Fitting a minibinder to a STAS/SEC14 domain-containing protein

The surface our binder covers is a mostly helical patch of methionines, valines and leucines, interspersed with arginines, serines and threonines. It belongs to a STAS/SEC14 domain-containing protein from unclassified Deltaproteobacteria.

The target sequence, possibly one domain of the protein: MSEIVIDHSCKPIIFAKFTGPPEDQGILKYLDASDVDIARGEPYVLILEAMKLDTLSTTQRKLFASWIETNRLEIQRLCAGQAYVVPSVLQRMVIRSIFMLQPMPVAYKVFSTPKEAWEWCLERLEENNVTFEERIRTCPISA

The starting minibinder, 64 residues long: SRSNLSSAELEAETRRDTRAFERFVRDIRELSRAAGGGEAPAIERYLAVLYADFEAMLRARRAQ

Computed backbone of the complex, before any changes:
């Protein structure tokens, strides 16, 4: 039913996953959750896993771009990095097409597996002096 | 947000955006070939959508 899973159990790592083609409601839910993360005012890193981004319409890509534009300063202040877990060049292309509309203001990187993204996010937190509990060093997604 | 740009600034921004879009297309095609080219038809279909969207964006910018 829901196309978006959002997991805050391992903050400051936030994990989100579109389990199928993103639909308007799932996109809005993701952006609403992103508003809450910004409003919390704490440093974070985000992992977004997605499999079928090539169904995004121009209007849907603009929703993501507009969110980045609106929140640029807060993203720059709070986000230590943004990781994308996608299966293919096609999906990477869709992500980059959003960033042509509105550049991502912080470091981002694309991965094939959630475990690799998790490890990179931990590096981002350490490089930015963000404190985190030792328990999150183990990626829960592969467990 | 572009309403305050001079004509010369708009032209420079358009050239910059056009070069960036062309680099993006080249980069994607290189990645596709490096991955074996199996996605090339799907990539080219989506690139066609992106070309149309980019052209529409430029037209809207000029109308402002």
């Amino acid at each position: 039913m829901s196309e978006i899973v959002i997991d805050h159990s391992c903050k400051p790592i936030i994990f989100a996953k579109f389990t199928g083609p993103p639909e308007d409601q799932g996109i809005l839910k993701y952006l609403d959750a992103s508003d809450v993360d910004i409003a919390r005012g704490e440093p974070y890193v985000l992992i977004l896993e997605a499999m079928k981004l090539d169904t995004l319409s121009t209007t849907q890509r603009k929703l993501f771009a507009s969110w980045i534009e609106t929140n640029r300063l807060e993203i720059q202040r709070l986000c230590a990095g943004q990781a994308y877990v996608v299966p293919s060049v096609l999906q990477r292309m869709v992500i980059r097409s959003i960033f042509m509309l509105q550049p991502m203001p912080v470091a981002y990187k694309v991965f094939s597996t959630p475990k690799e993204a998790w490890e990179w996010c931990l590096e981002r937190l350490e490089e930015n002096n963000v404190t985190f509990e030792e328990r999150i060093r183990t990626c829960p997604i592969s467990a | 947000s572009r309403s305050n740009l001079s004509s010369a600034e708009l032209e420079a921004e358009t050239r910059r955006d056009t070069r960036a879009f062309e680099r993006f297309v080249r980069d994607i095609r290189e990645l596709s070939r490096a991955a074996g080219g199996g996605e090339a038809p799907a990539i080219e279909r989506y690139l066609a959508v992106l070309y149309a969207d980019f052209e529409a964006m430029l037209r809207a910018r000029r109308a402002q």

The binder meets this patch with two helices. All swaps are in the binder, and the partners they touch are the target's. Every structure and verdict here comes from computation, with nothing measured at the bench.

Problem. On the binder's first helix, Ile28 rests against target Met93. On its second, Glu39 hydrogen-bonds to target Ser88 and the backbone of Val89 and Leu90. What does Ile28Phe/Glu39Gln do?

Solution. It is computed to be strongly unfavorable, and the binder can no longer be placed reliably. Phenylalanine may crowd Met93, or neutral glutamine may accept backbone hydrogen bonds less well.

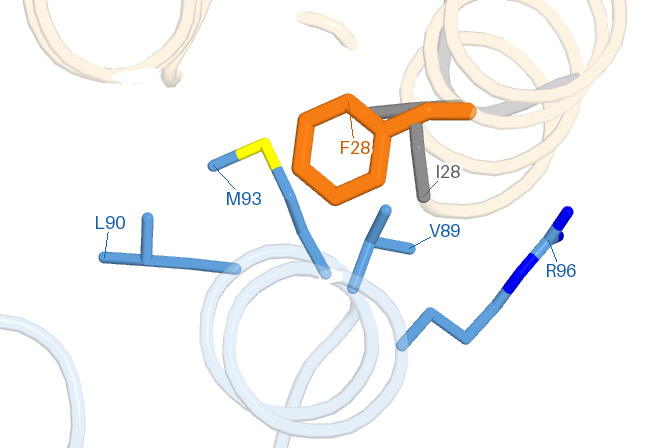
Ile28Phe is overlaid on the earlier pose near Met93 and Arg96, with the old side chain gray, the new orange and target residues blue. Throughout, dashed lines are the polar contacts of just the one model drawn; some don't hold up in repeat predictions, and the text doesn't count them.

Problem. Leu31, on the first helix, touches target Val89, beside Glu39's hydrogen bonds. How does Leu31Asp/Glu39Ser fare?

Solution. This mutant is expected to hurt badly, and its binding mode is uncertain. Serine may be too short to reach glutamate's partners.

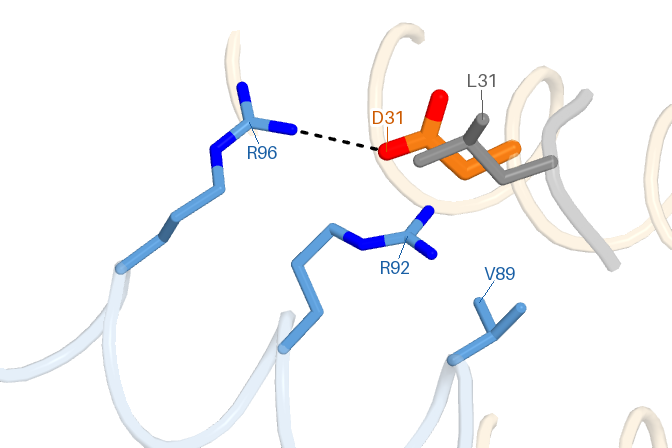
Leu31Asp appears with target Val89, Arg92 and Arg96.

Problem. Ala35 on the first helix grazes target Val89. Asp53 on the second hydrogen-bonds to target Thr58 and forms a salt bridge with Arg61. What about Ala35Ile/Asp53His?

Solution. The pair is predicted to destabilize the complex greatly, leaving no trustworthy arrangement. Losing the negative charge beside Arg61 is one plausible cause.

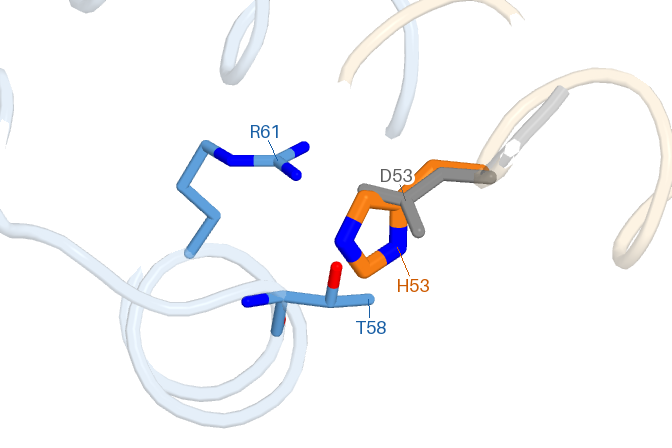
Asp53His is overlaid on the earlier pose beside target Thr58 and Arg61.

Problem. On the second helix, Ala42 brushes target Leu90, while Tyr46 contacts target Asp54, Met93 and Val94 and hydrogen-bonds to Arg61 and the Leu56 backbone. What follows from Ala42Ile/Tyr46Ile?

Solution. The computed effect is very unfavorable, with no dependable placement. Isoleucine lacks tyrosine's reach and hydroxyl, which probably matters, though added bulk at 42 could contribute.

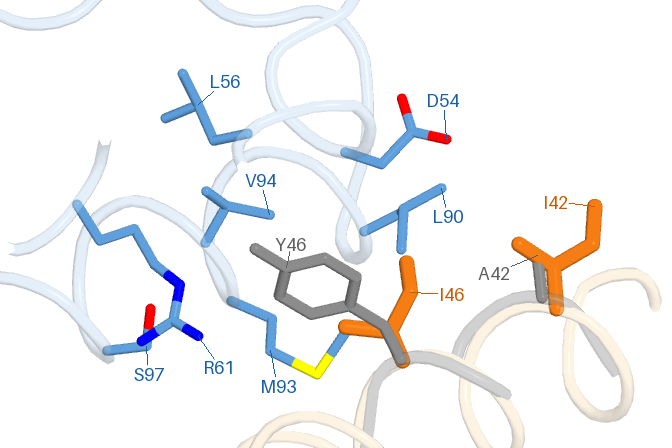
Ala42Ile/Tyr46Ile is overlaid on the earlier pose near target Leu56, Arg61, Leu90 and Met93.

Problem. Phe24, on the first helix, lies against target Met93, Arg96, Ser97 and Met100. Leu47, on the second, meets Met93. How does Phe24Met/Leu47Ile compare?

Solution. It is expected to hurt considerably, and no clear docking emerges. Both positions stay hydrophobic, suggesting that shape matters too.

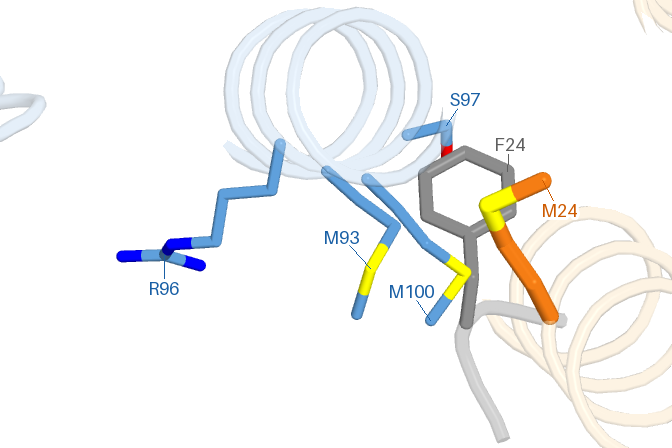
Phe24Met is shown among target Met93, Arg96, Ser97 and Met100.

Problem. Ala20, on the first helix, just reaches target Met100, and Glu39 hydrogen-bonds around Ser88. What comes of Ala20Arg/Glu39Tyr?

Solution. Marked destabilization is predicted, with the binder's position unresolved. A bulky phenol probably cannot reproduce the hydrogen bonds of a compact carboxylate.

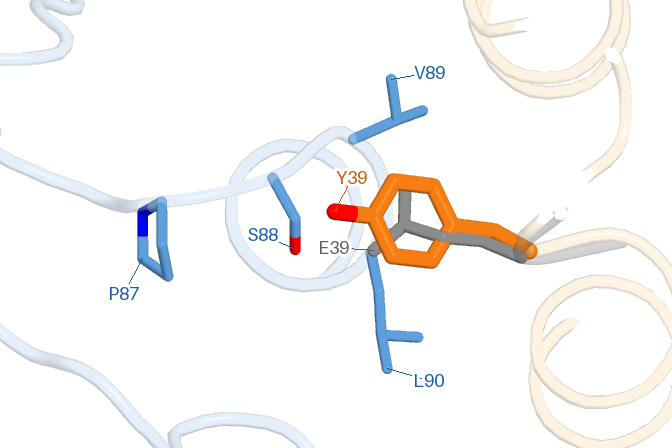
Glu39Tyr is overlaid on the earlier pose beside target Ser88, Val89 and Leu90.

Problem. Phe24 spans the target from Met93 to Met100, and Asp53 pairs with target Arg61. Does Phe24Tyr/Asp53Gln help or hurt?

Solution. It is expected to hurt severely, and yields no reliable structure. The added hydroxyl may be awkward to bury, and glutamine cannot form a salt bridge.

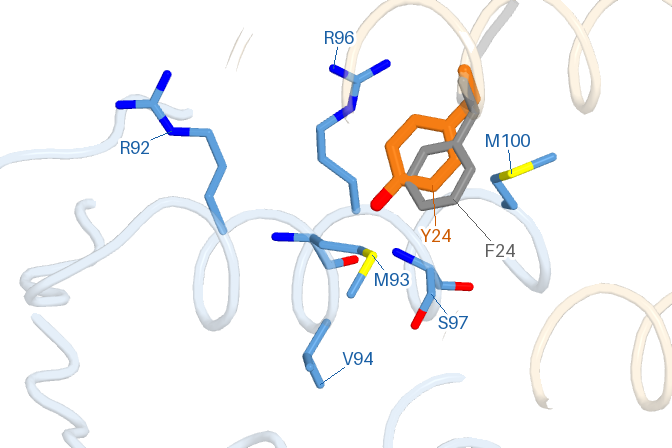
Phe24Tyr is overlaid on the earlier pose near target Met93, Arg96 and Met100.

Problem. Ile28 touches target Met93, and Asp53 engages target Thr58 and Arg61. Where does Ile28Ser/Asp53Met lead?

Solution. The mutant is computed to be unfavorable. Ser28 still meets Met93, but Met53 finds no lasting partner. Binder Asp27 loses its salt bridge to target Arg96, Leu31 leaves Val89, and Tyr46 trades Asp54 for Leu90 and Ser97. The lost charge pairs may outweigh those gains.

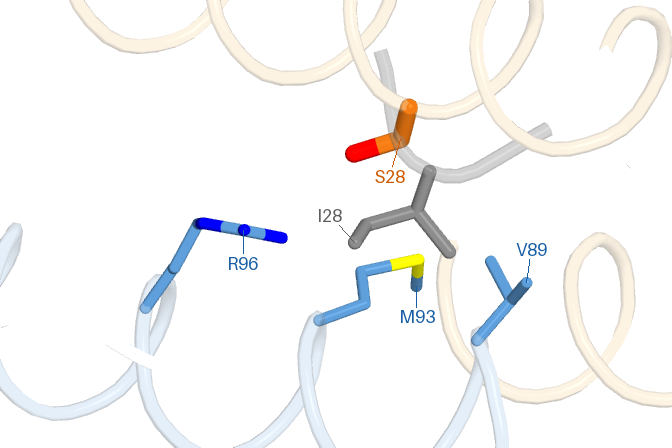
Ile28Ser appears with target Val89, Met93 and Arg96.

Problem. Leu31 leans on target Val89, and Leu47 on target Met93. What happens with Leu31Glu/Leu47Phe?

Solution. This is predicted to stabilize the complex, and both swaps enter the best design so far. Glu31 keeps Val89 and adds salt bridges to target Arg92 and Arg96. Phe47 keeps Met93, although binder Phe24 and Leu50 lose it. Glutamate seems to offer both a nonpolar stem and a well-placed charge, but its share cannot be separated from phenylalanine's.

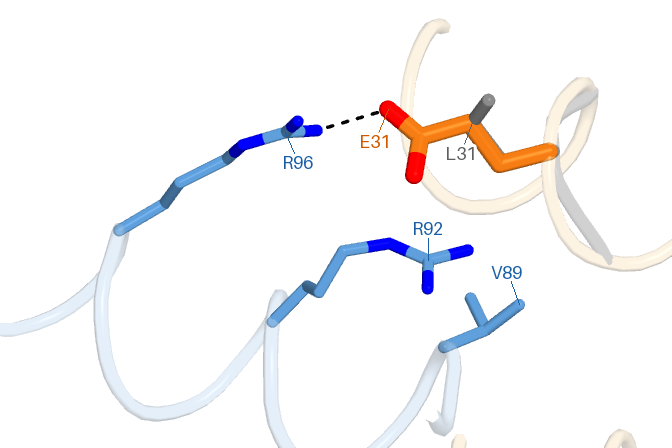
Leu31Glu appears with target Val89, Arg92 and Arg96.

Problem. Glu31 now pairs with those arginines, while Tyr46 touches target Thr55, Met93 and Val94 and hydrogen-bonds to Leu56 and Arg61. What does Glu31Asp/Tyr46Arg do?

Solution. It is computed to be far less favorable. The binder shifts, Asp31 keeps Val89 and Arg92 but loses Arg96, and Arg46 retains only Met93. Glu39 also loses its bond to Leu90. Aspartate's shorter reach and repulsion between Arg46 and target Arg61 are both plausible causes.

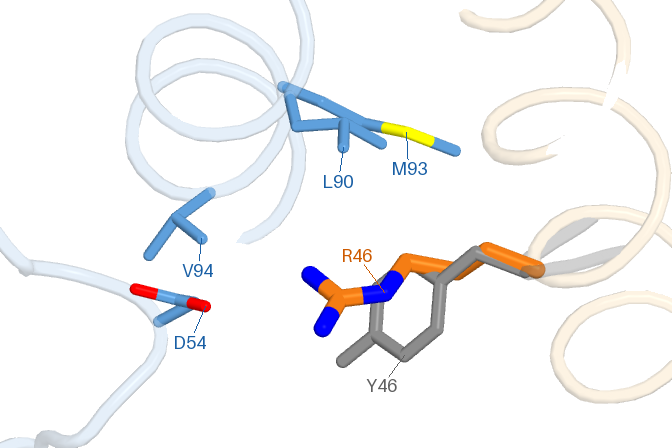
Tyr46Arg is shown near target Asp54, Met93 and Val94, with the old binder overlaid on the new pose.

Problem. Phe24 contacts target Arg96, Ser97 and Met100, and Ile43 on the second helix nestles against target Val89, Leu90 and Met93. What about Phe24Tyr/Ile43Tyr?

Solution. The prediction is a sharply destabilized complex of uncertain geometry. Tyrosine may be too large at 43 or too polar at 24.

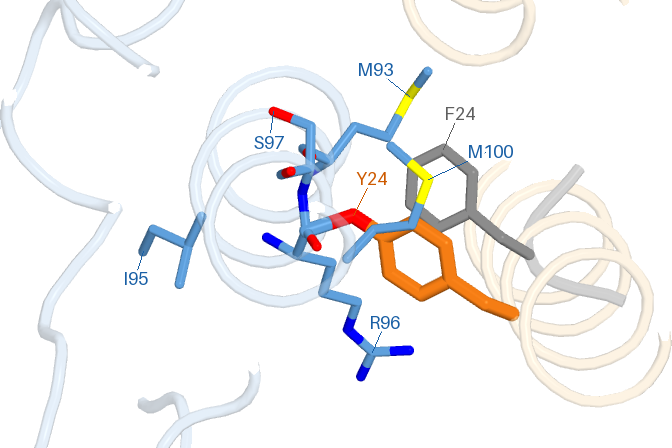
Phe24Tyr is shown among target Met93, Arg96, Ser97 and Met100.

Problem. Ala20 skims target Met100, and Ile28 sits against target Met93. How does Ala20Asp/Ile28Val fare?

Solution. It is expected to help, and becomes the best design so far. Asp20 still only skims Met100 and Val28 still meets Met93, so the contacts do not explain the gain.

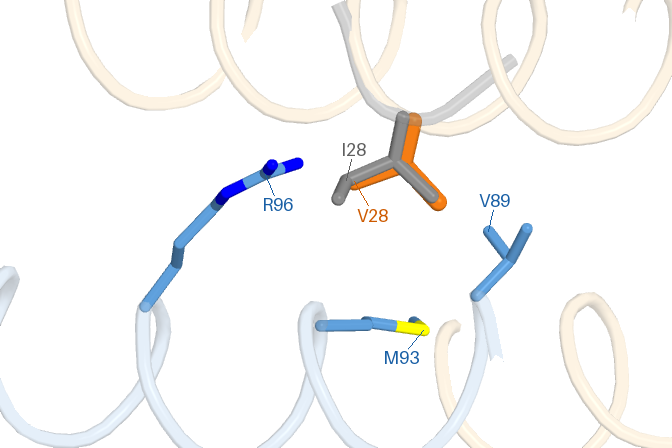
Ile28Val appears with target Val89, Met93 and Arg96.

Problem. Glu31 pairs with target Arg92 and Arg96, and Asp53 with target Arg61. What follows from Glu31Ser/Asp53Thr?

Solution. The swaps are computed to be highly unfavorable, with no convincing placement. Small neutral side chains presumably cannot replace acids facing arginines.

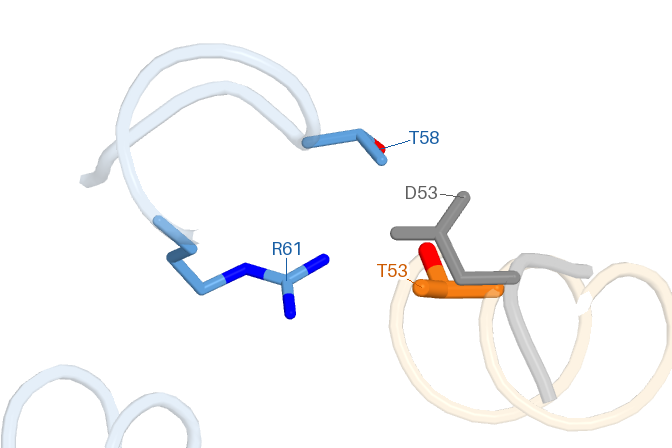
Asp53Thr is overlaid on the earlier pose beside target Thr58 and Arg61.

Problem. With Glu31 facing the same arginines and Phe47 against target Met93, what does Glu31Lys/Phe47Tyr bring?

Solution. It is expected to hurt greatly, and the binding mode becomes unclear. Lysine probably repels the arginines, while the tyrosine's contribution is unknown.

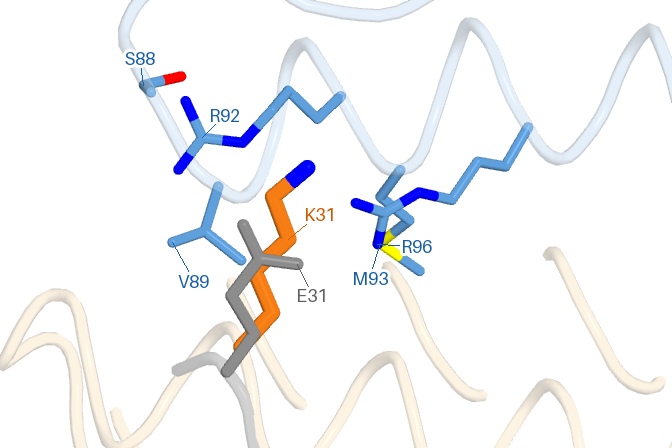
Glu31Lys is overlaid on the earlier pose near target Val89, Arg92 and Arg96.

Problem. Val28 touches target Met93, and Glu31 touches target Val89 alongside its salt bridges. How does Val28Pro/Glu31Tyr compare?

Solution. Severe destabilization is predicted, without a dependable structure. Proline may disrupt the first helix, and tyrosine gives up the negative charge.

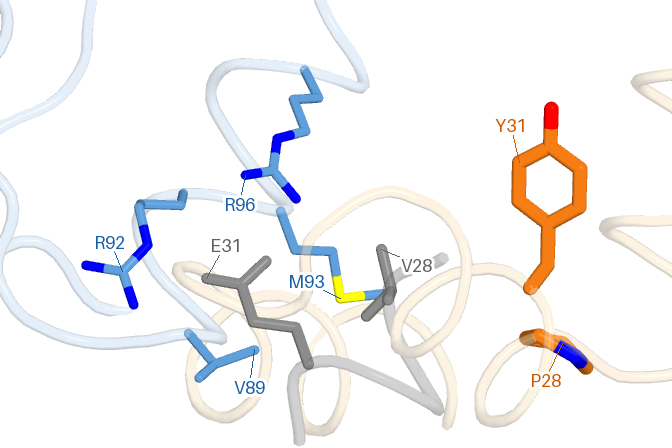
Val28Pro/Glu31Tyr is overlaid on the earlier pose near target Val89, Arg92, Met93 and Arg96.

Problem. Ser3 and Ser6 lie in a binder loop with no persistent target contact. What comes of Ser3Ala/Ser6Thr?

Solution. The effect is computed to be about neutral, probably because neither new residue engages the target either. The swaps are not kept.

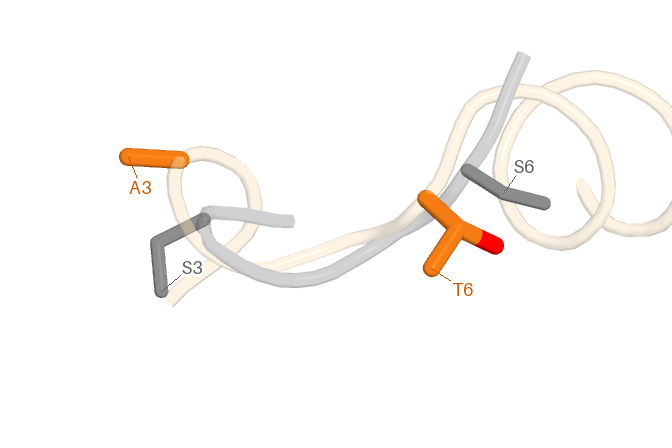
Ser3Ala/Ser6Thr is shown with no target residue near enough to draw.

Problem. Ala35 grazes target Val89, while Glu39 hydrogen-bonds to target Ser88, Val89 and Leu90. Does Ala35Pro/Glu39Asp help or hurt?

Solution. It is expected to hurt a great deal. Neither new residue holds a target contact, though Tyr46 gains Leu90. Aspartate keeps the charge but seems too short, and proline may also distort its helix.

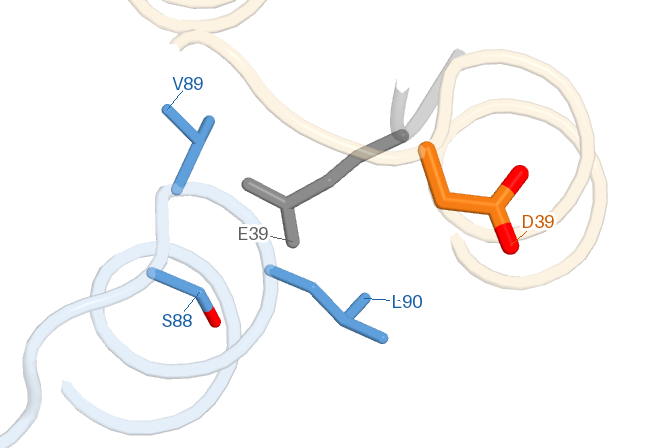
Glu39Asp appears with target Ser88, Val89 and Leu90.

Problem. Phe24 rests on target Arg96, Ser97 and Met100, and Glu39 holds the target backbone at Val89 and Leu90. What about Phe24Leu/Glu39Arg?

Solution. This mutant is computed to be very unfavorable and cannot be docked with confidence. Arginine donates hydrogen bonds where an acceptor appears necessary, and leucine may cover less surface than the ring.

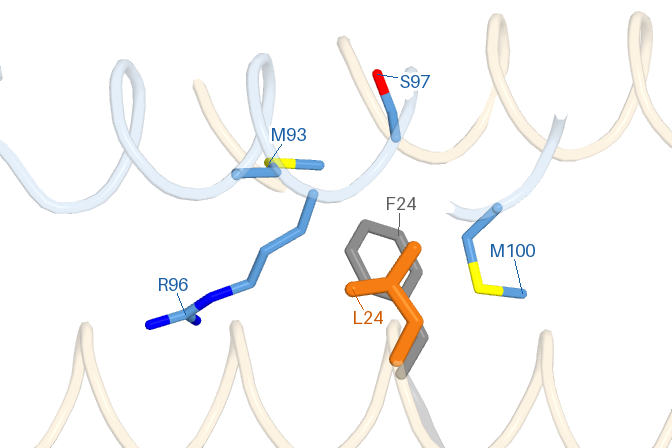
Phe24Leu is overlaid on the earlier pose near target Arg96, Ser97 and Met100.

Problem. Val28 meets target Met93, and Ile43 meets target Val89, Leu90 and Met93. What does Val28Tyr/Ile43Leu do?

Solution. It is predicted to destabilize the complex strongly. Tyr28 spreads over Val89, Arg92, Met93 and Arg96, and Phe24 regains Met93. However, Leu43 and Glu39 stop nestling against Val89, Tyr46 leaves Thr55, and Glu31 loses its Arg96 salt bridge. The ring may gain contacts at the expense of more useful ones, or leucine may fit poorly.

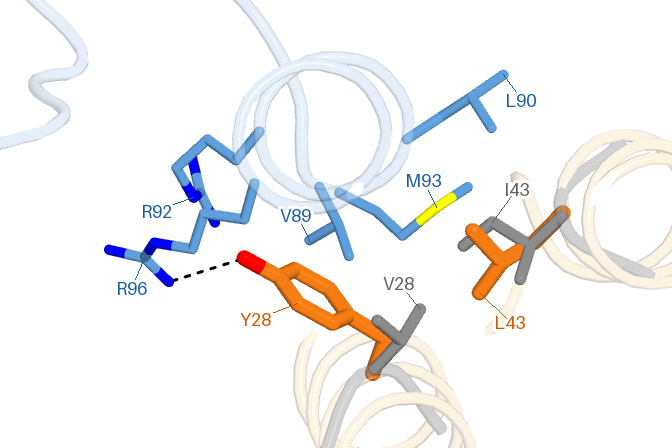
Val28Tyr/Ile43Leu appears with target Val89, Leu90, Arg92, Met93 and Arg96.

The best design overall carries Ala20Asp/Ile28Val/Leu31Glu/Leu47Phe and is predicted to form a more stable complex than the start, with a confidently modelled interface.

Its sequence: SRSNLSSAELEAETRRDTRDFERFVRDVREESRAAGGGEAPAIERYFAVLYADFEAMLRARRAQ

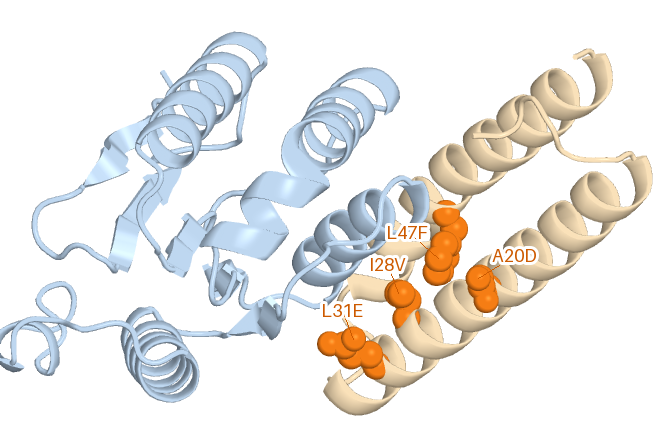
The whole final complex shows the target in pale blue, the binder in pale orange and the changed side chains as orange spheres.

What, then, does this target want? The predictions favor a hydrophobic center bordered by acids, although swaps always come in pairs here, so each position's preference is an inference. In the center, they favor binder Val28, Ile43 and Phe47 around target Met93, with Phe24 reaching Met100. Binder Tyr46 supplies both a ring for target Met93 and Val94 and a hydroxyl for Arg61 and the Leu56 backbone.

At the border, they favor glutamate at 31 for target Arg92 and Arg96, glutamate at 39 for target Ser88 and the adjoining backbone, and aspartate at 53 for target Thr58 and Arg61. They argue against neutralizing or reversing these charges, shortening the glutamates, replacing Phe24 or Tyr46, putting aromatic rings at 28 or 43, and introducing proline into the first helix.